The starting design is an 89-residue minibinder of three helices, and it has no settled position on its target, a Listeria/Bacterioides repeat-containing protein from Treponema. The structures and binding effects described here may be plausible, but all are computed and none is measured.

Target, possibly a single domain of the protein: MTGDDSKTIEYKLSFSANGGTGEMESITKEENEKINLPAVKFSRTGFEFLNWNTVADGSGTSYADSAEFIFNADTTLHAQWKEKKAAPSNPENPTQPQNP

Starting design: SLELEADEIEVEMMAALAEVRRLKRQARGNATLMLMLNQLEFFVSTTLTSHIKKRKQGEVDLEDLVDLGRAQLEVIKTEIDSLRAALAQ

Computed backbone of the complex, before any changes:
Amino acid sequence: MTGDDSKTIEYKLSFSANGGTGEMESITKEENEKINLPAVKFSRTGFEFLNWNTVADGSGTSYADSAEFIFNADTTLHAQWKEKKAAPSNPENPTQPQNP
Amino acid sequence: SLELEADEIEVEMMAALAEVRRLKRQARGNATLMLMLNQLEFFVSTTLTSHIKKRKQGEVDLEDLVDLGRAQLEVIKTEIDSLRAALAQ
């Protein structure tokens, strides 16, 4: 045990499924350390992973899958989801002349 | 076709990356905007790389990949438009 606390500052990066399921362990690194974000391990039935964002509603800073990330504050990255289109993605236009 | 749509998405992402790089030239001397453009460049570049890898690996349904890529392009274009407007100030 030292008699003086280290000036080493650590920050925690956490991941929120933001409506998805699965688990991703938080990562703690020293200030200014850089990593590539781990591959997303969350899934959401009917949705595809779009990107990470520092705010759950997507109004913060966007990070792509596997982007570089620098530890400069405790941060939670929230998965952003895009709803998958079901089978055919082209709706029929039943009132349009092109439909019999 | 879905293959043509996927090709188009990749072309648009590459064009977006080129546009961000063009905006960085206009932002010379503005450290705040340059930092934001550097972050946007990373976002676009990584998004494009991930899209190409997923398409090459074939583990994702192509229709889902196209839908995802269009949503990603929408985010990218919105962020580019915002920074372009800020540079025009």

Each candidate is built from and compared with the working design, meaning the best so far. All swaps are in the binder.

## Candidate 1: positions 43, 47, 50, 68

With F to Y at position 43, T to G at 47, S to E at 50 and L to I at 68, engagement with the target likely fades. Neither version docks reliably, so contacts offer no explanation. Glycine may loosen helix 2, but its effect cannot be separated from the rest.

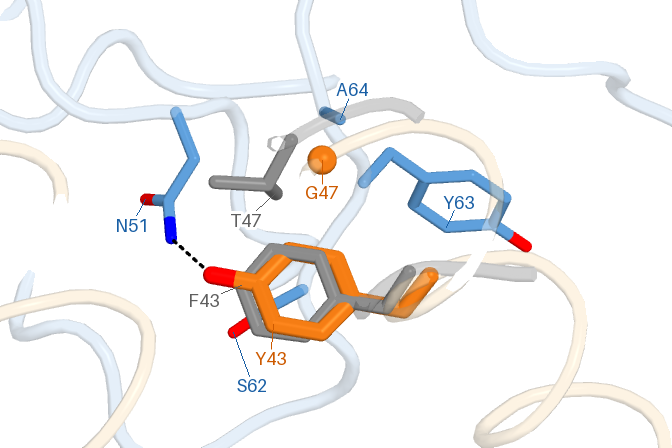
F to Y at 43 and T to G at 47, with old side chains gray, new ones orange, and target N51, S62, Y63 and A64 blue. Only one of the repeated predictions is pictured each time, with dashes for its possible hydrogen bonds; the text counts only contacts that most of the models share.

## Candidate 2: position 64

If D to Y is made at position 64, the binder is predicted to bind worse. Helix 3 trades a small acid for a bulky aromatic ring, and the added surface brings no definite placement on the target.

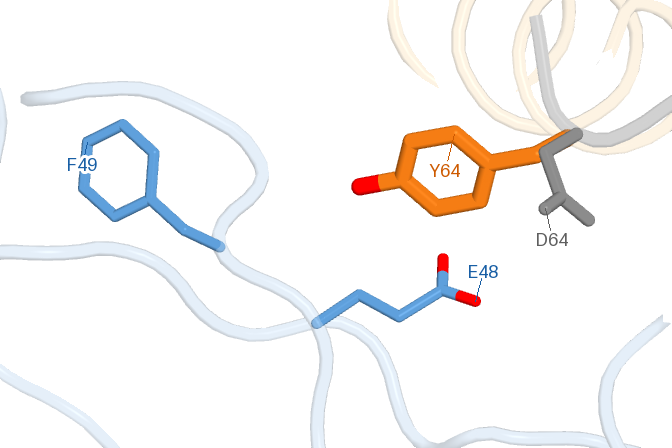
D to Y at 64 with target E48 and F49, the old binder laid onto the new pose.

## Candidate 3: positions 43, 60, 64, 67

For F to Y at position 43, V to S at 60, D to K at 64 and D to H at 67, the computed verdict is detrimental. The loop at 60 becomes more polar and helix 3 loses negative charge, but no dependable interface shows which change matters.

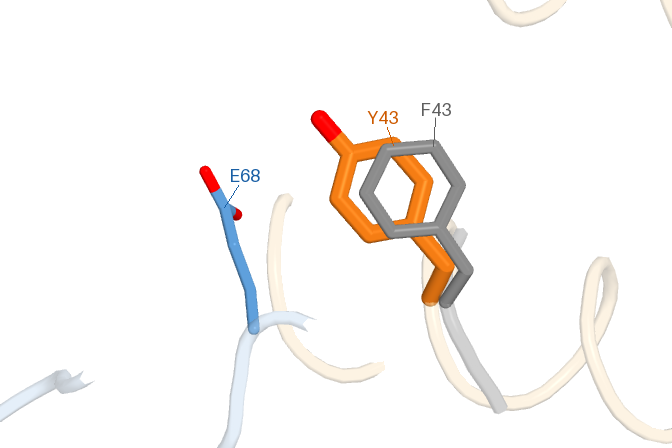
F to Y at 43 with target E68, the old binder laid onto the new pose.

## Candidate 4: positions 50, 63, 68, 76

Swapping S to T at position 50, E to D at 63, L to R at 68 and I to M at 76 is expected to weaken engagement. The sharpest chemical change puts a positive charge in place of a helix 3 leucine. Placement stays uncertain, as does the cause.

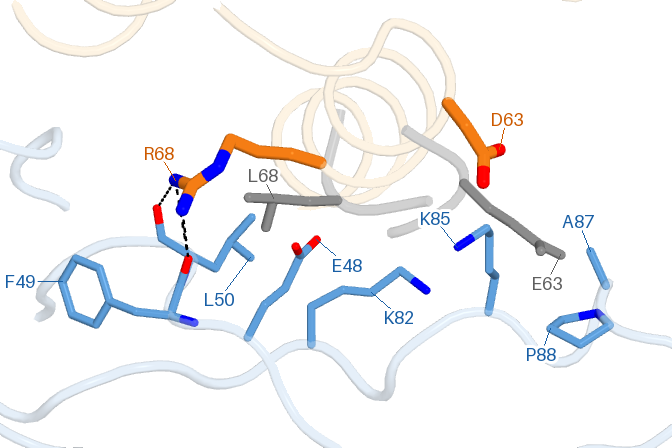
L to R at 68 and E to D at 63, with target residues including E48, L50, K82 and K85.

## Candidate 5: positions 43, 64, 67, 68

Given F to Y at position 43, D to E at 64, D to P at 67 and L to K at 68, predicted binding is worse. There are no trustworthy contacts to compare. Proline lacks the backbone hydrogen that helices rely on, so distortion of helix 3 is one possibility.

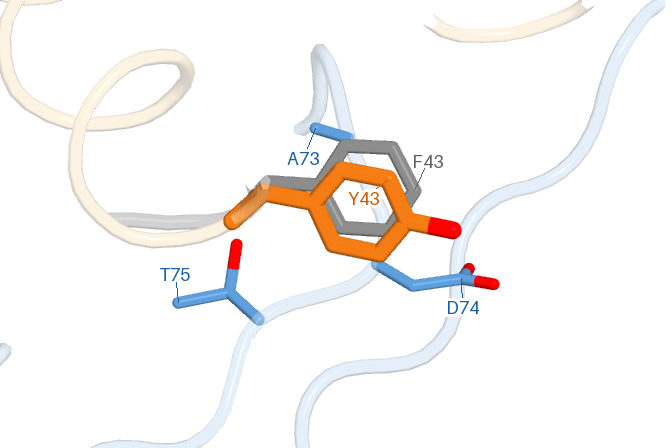
F to Y at 43 with target A73, D74 and T75, the old binder laid onto the new pose.

## Candidate 6: position 43

F to I at position 43 is computed to be detrimental. This helix 2 site stays hydrophobic but exchanges a flat ring for a branched chain. Size or shape may matter, though neither version settles on the target.

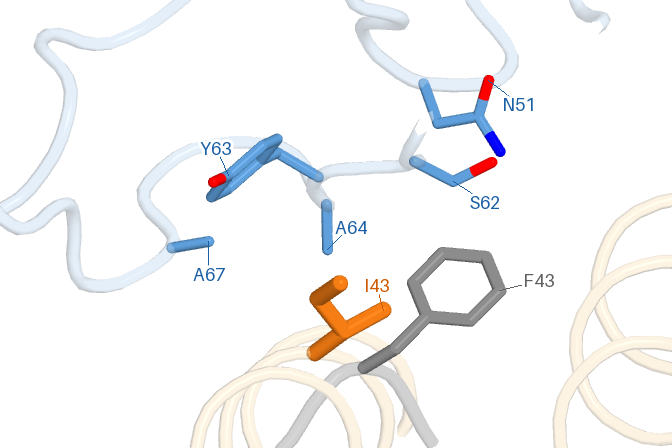
F to I at 43, with target N51, S62, Y63, A64 and A67.

## Candidate 7: position 47

After T to V at position 47, modelled engagement fades. Valine keeps threonine's shape while replacing its hydroxyl with a methyl. Making this spot on helix 2 greasier does not anchor the binder.

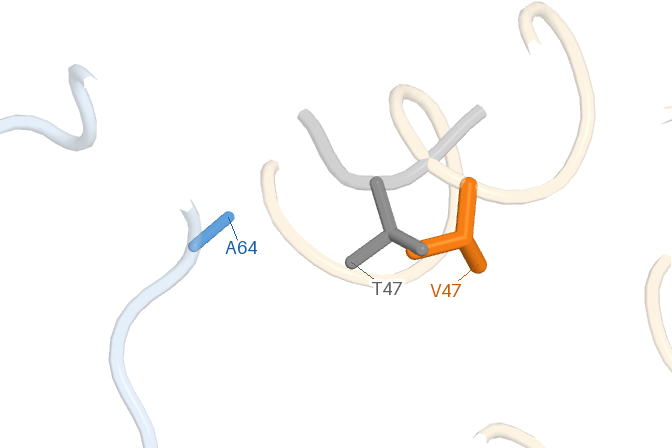
T to V at 47, with target A64.

## Candidate 8: position 46

If T to M is made at position 46, the binder is expected to bind worse. A short polar side chain on helix 2 becomes long and hydrophobic. The extra length may be hard to accommodate, but the docking is too uncertain to show a clash.

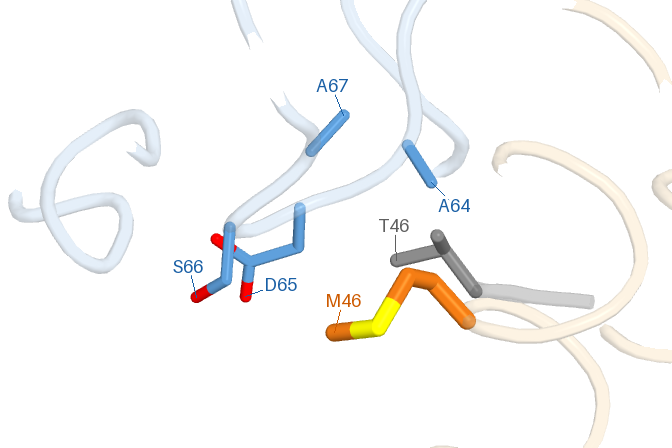
T to M at 46, with target A64, D65, S66 and A67.

## Candidate 9: position 71

The prediction for A to L at position 71 is unfavorable. Both residues suit a helix, so added bulk seems a likelier cause than damage to helix 3. The binder still lacks a clear resting place.

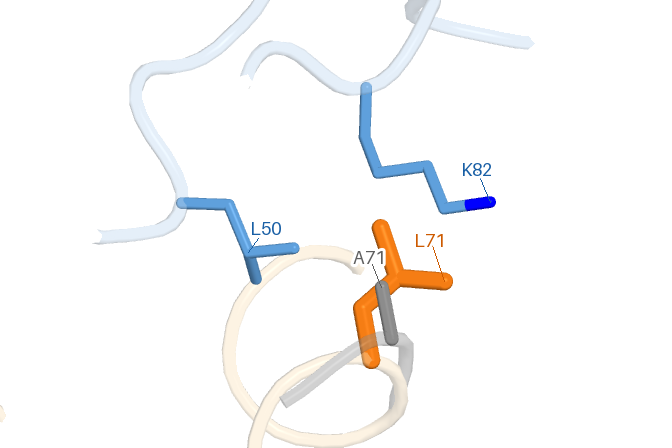
A to L at 71, with target L50 and K82.

## Candidate 10: position 72

With Q to D at position 72, engagement is predicted to weaken. Aspartate is shorter than glutamine, charged and less comfortable in a helix. Without a defined interface, these effects cannot be told apart.

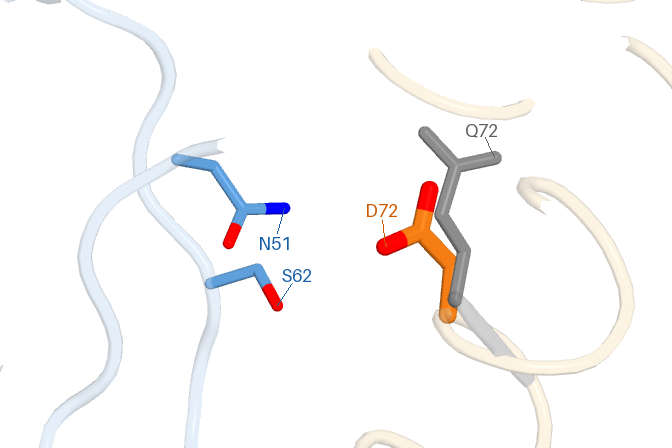
Q to D at 72 with target N51 and S62, the old binder laid onto the new pose.

## Candidate 11: position 67

Making D to V at position 67 gives worse computed binding. Helix 3 loses an acid and gains a branched hydrophobic group. The charge may be useful, although neither version reveals a reliable partner for it.

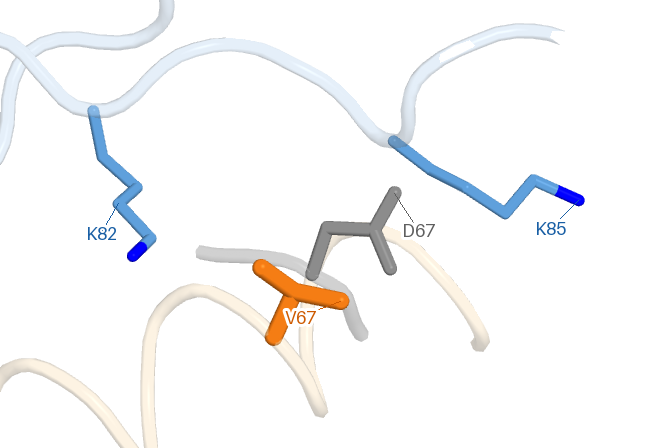
D to V at 67, with target K82 and K85.

## Candidate 12: position 72

For Q to M at position 72, the modelled verdict is detrimental. Methionine has roughly glutamine's reach without its amide, and placement remains unresolved. Since aspartate also loses, the site may prefer length and polarity together.

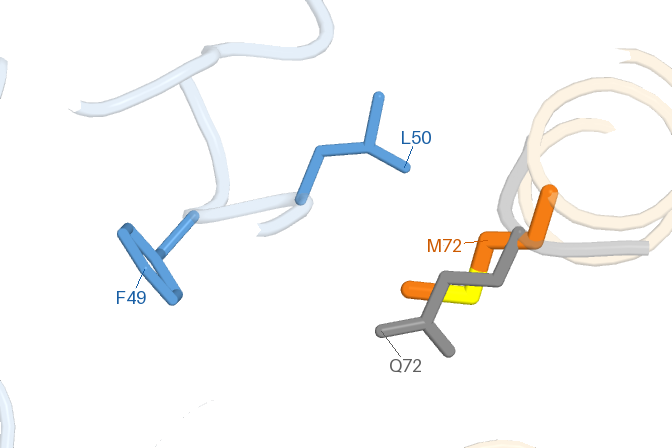
Q to M at 72, with target F49 and L50.

## Candidate 13: positions 43, 50, 60, 64

With F to L at position 43, S to A at 50, V to L at 60 and D to V at 64, expected engagement fades. The new side chains are all aliphatic, and no firm contacts emerge to explain the loss. The starting sequence is still the working design.

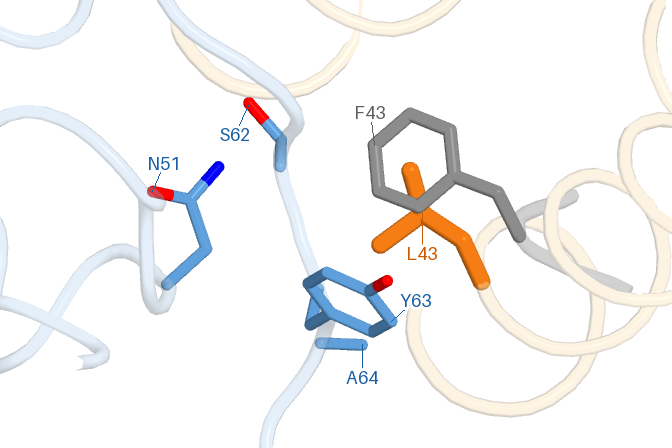
F to L at 43, with target N51, S62, Y63 and A64.

## Candidate 14: position 46

If T to S is made at position 46, the binder is predicted to bind far better. It now takes up a defined position, although S46 itself only grazes target A64 and A67.

On helix 2, F43 rests against target N51, S62, Y63 and A64, and K54 forms a salt bridge with target D65. On helix 3, L68 lies against target E48 and L50, A71 meets target K82, and E79 hydrogen-bonds to target S62.

Serine keeps threonine's hydroxyl and drops its methyl. Together with the loss for methionine, this suggests that a small residue lets helix 2 approach the target loop. The swap is carried forward into the working design.

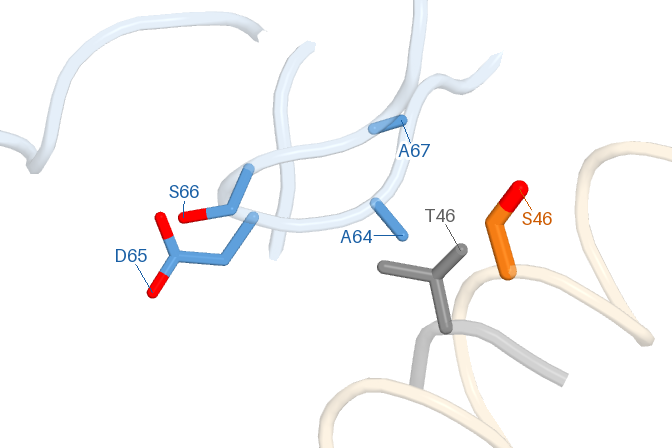
T to S at 46, with target A64, D65, S66 and A67.

## Candidate 15: positions 54, 68, 71, 75

For K to E at position 54, L to I at 68, A to R at 71 and V to F at 75, the computed verdict is strongly detrimental. The defined placement disappears. In the previous arrangement, E54 would face target D65 and R71 would face target K82, both pairings of like charges. I68 would reshape the fit against target E48 and L50, while F75 would add bulk where valine brushes target L50 and N51. Any of these could contribute.

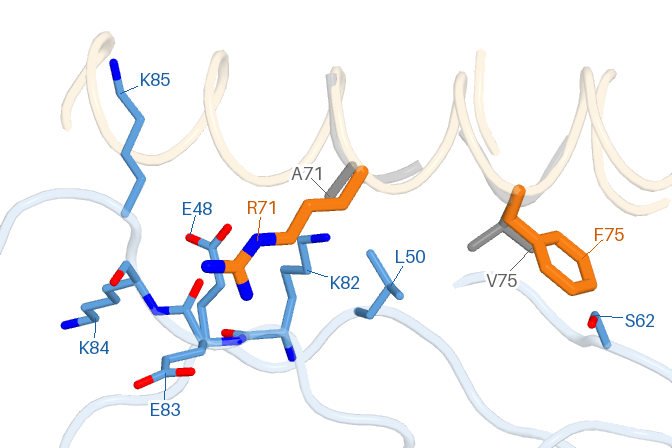
A to R at 71 and V to F at 75, laid onto the earlier design's pose, with target residues including L50, S62 and K82.

## Candidate 16: position 43

With F to I at position 43, now alongside S46, predicted engagement falls sharply. Phenylalanine spans target N51, S62, Y63 and A64, whereas the isoleucine version has no reliable docking. A broad ring probably covers this patch of strand and loop in a way that a smaller, branched chain cannot.

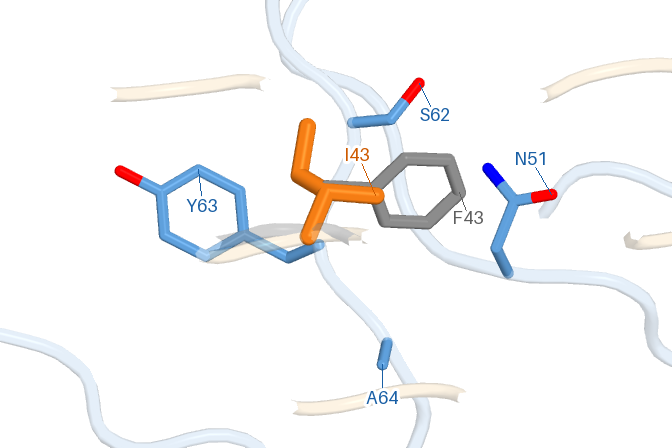
F to I at 43, laid onto the earlier design's pose, with target N51, S62, Y63 and A64.

## Candidate 17: positions 43, 47, 68, 79

Given F to L at position 43, T to V at 47, L to H at 68 and E to D at 79, the binder is expected to bind far worse. It again loses its footing. Removing the F43 ring is a plausible cause, but the other swaps also alter a light contact with target A64, the packing against target E48 and L50, and the reach to target S62. The working design keeps only the swap at 46.

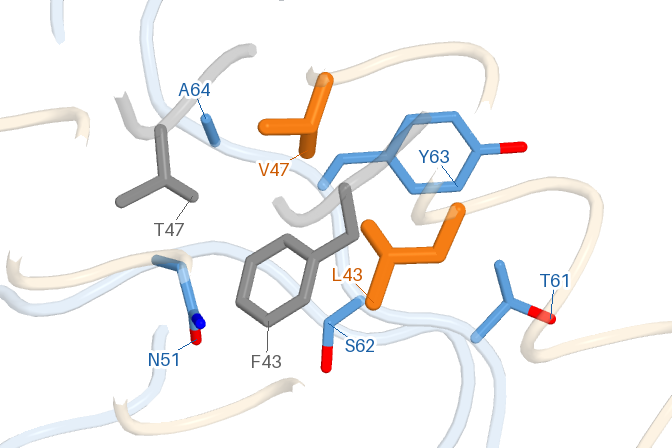
F to L at 43 and T to V at 47, with target N51, T61, S62, Y63 and A64.

## Candidate 18: positions 25, 50, 60, 79

For R to I at position 25, S to L at 50, V to M at 60 and E to H at 79, the predicted verdict is beneficial. Binder L50 sits against target D65, which serine only skims. M60 reaches from its loop to target E48, where valine has no lasting contact. H79 keeps the hydrogen bond to target S62, and position 25 on helix 1 has no steady partner before or after.

Elsewhere, binder D67 gains a salt bridge with target K85, while binder K54 loses its bridge to target D65 and binder L68 leaves target E48. The longer side chains at 50 and 60 may help by covering the carbon portions of the target's acids, but no swap is tested alone. All four are carried forward.

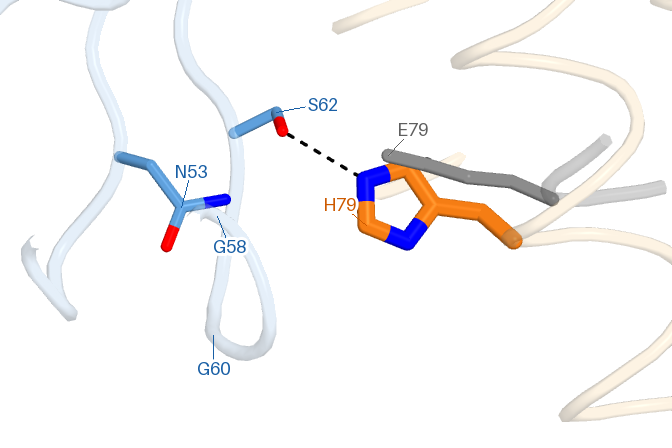
E to H at 79, with target N53, G58, G60 and S62.

## The resulting design

Candidate 18 is the best overall and is predicted to bind far better than the start. It carries I25, S46, L50, M60 and H79, and its modelled interface is well defined.

Final design: SLELEADEIEVEMMAALAEVRRLKIQARGNATLMLMLNQLEFFVSSTLTLHIKKRKQGEMDLEDLVDLGRAQLEVIKTHIDSLRAALAQ

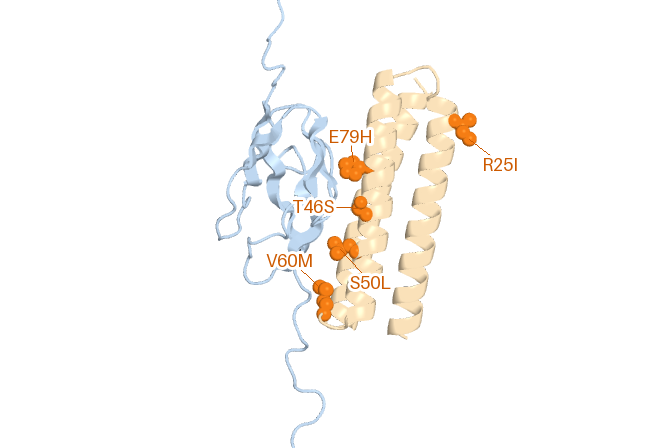
The whole final complex, with the target pale blue, the binder pale orange and side chains that differ from the start as orange spheres.

## What this target wants

On helix 2, the predictions most clearly favor a small serine at 46, beside target A64 and A67, and phenylalanine at 43, across target N51 and S62 to A64. Around them, binder Q39 lies against target T61 and Y63 and hydrogen-bonds to the backbone of target S62, while binder F42 covers target A67 and E68. Neither of those two is varied.

On helix 3, the favored arrangement gathers L68, Q72 and V75 around target L50, with a small alanine at 71 against target K82, an acid at 67 for target K85, and a hydrogen-bonding group at 79 for target S62. Longer hydrophobic residues at binder positions 50 and 60 add packing, though their support comes only from a combined change.

The predictions argue against isoleucine in place of the ring at 43, and against the combination that sets like charges opposite target D65 and K82. Single swaps made before the binder has a settled position also disfavor bulk at 46 or 71, valine at 47 or 67, and aspartate or methionine at 72. Binder D64 sits near the like-charged target E48, yet every candidate replacing it in the starting design fares worse, so the predictions give no support for removing that acid.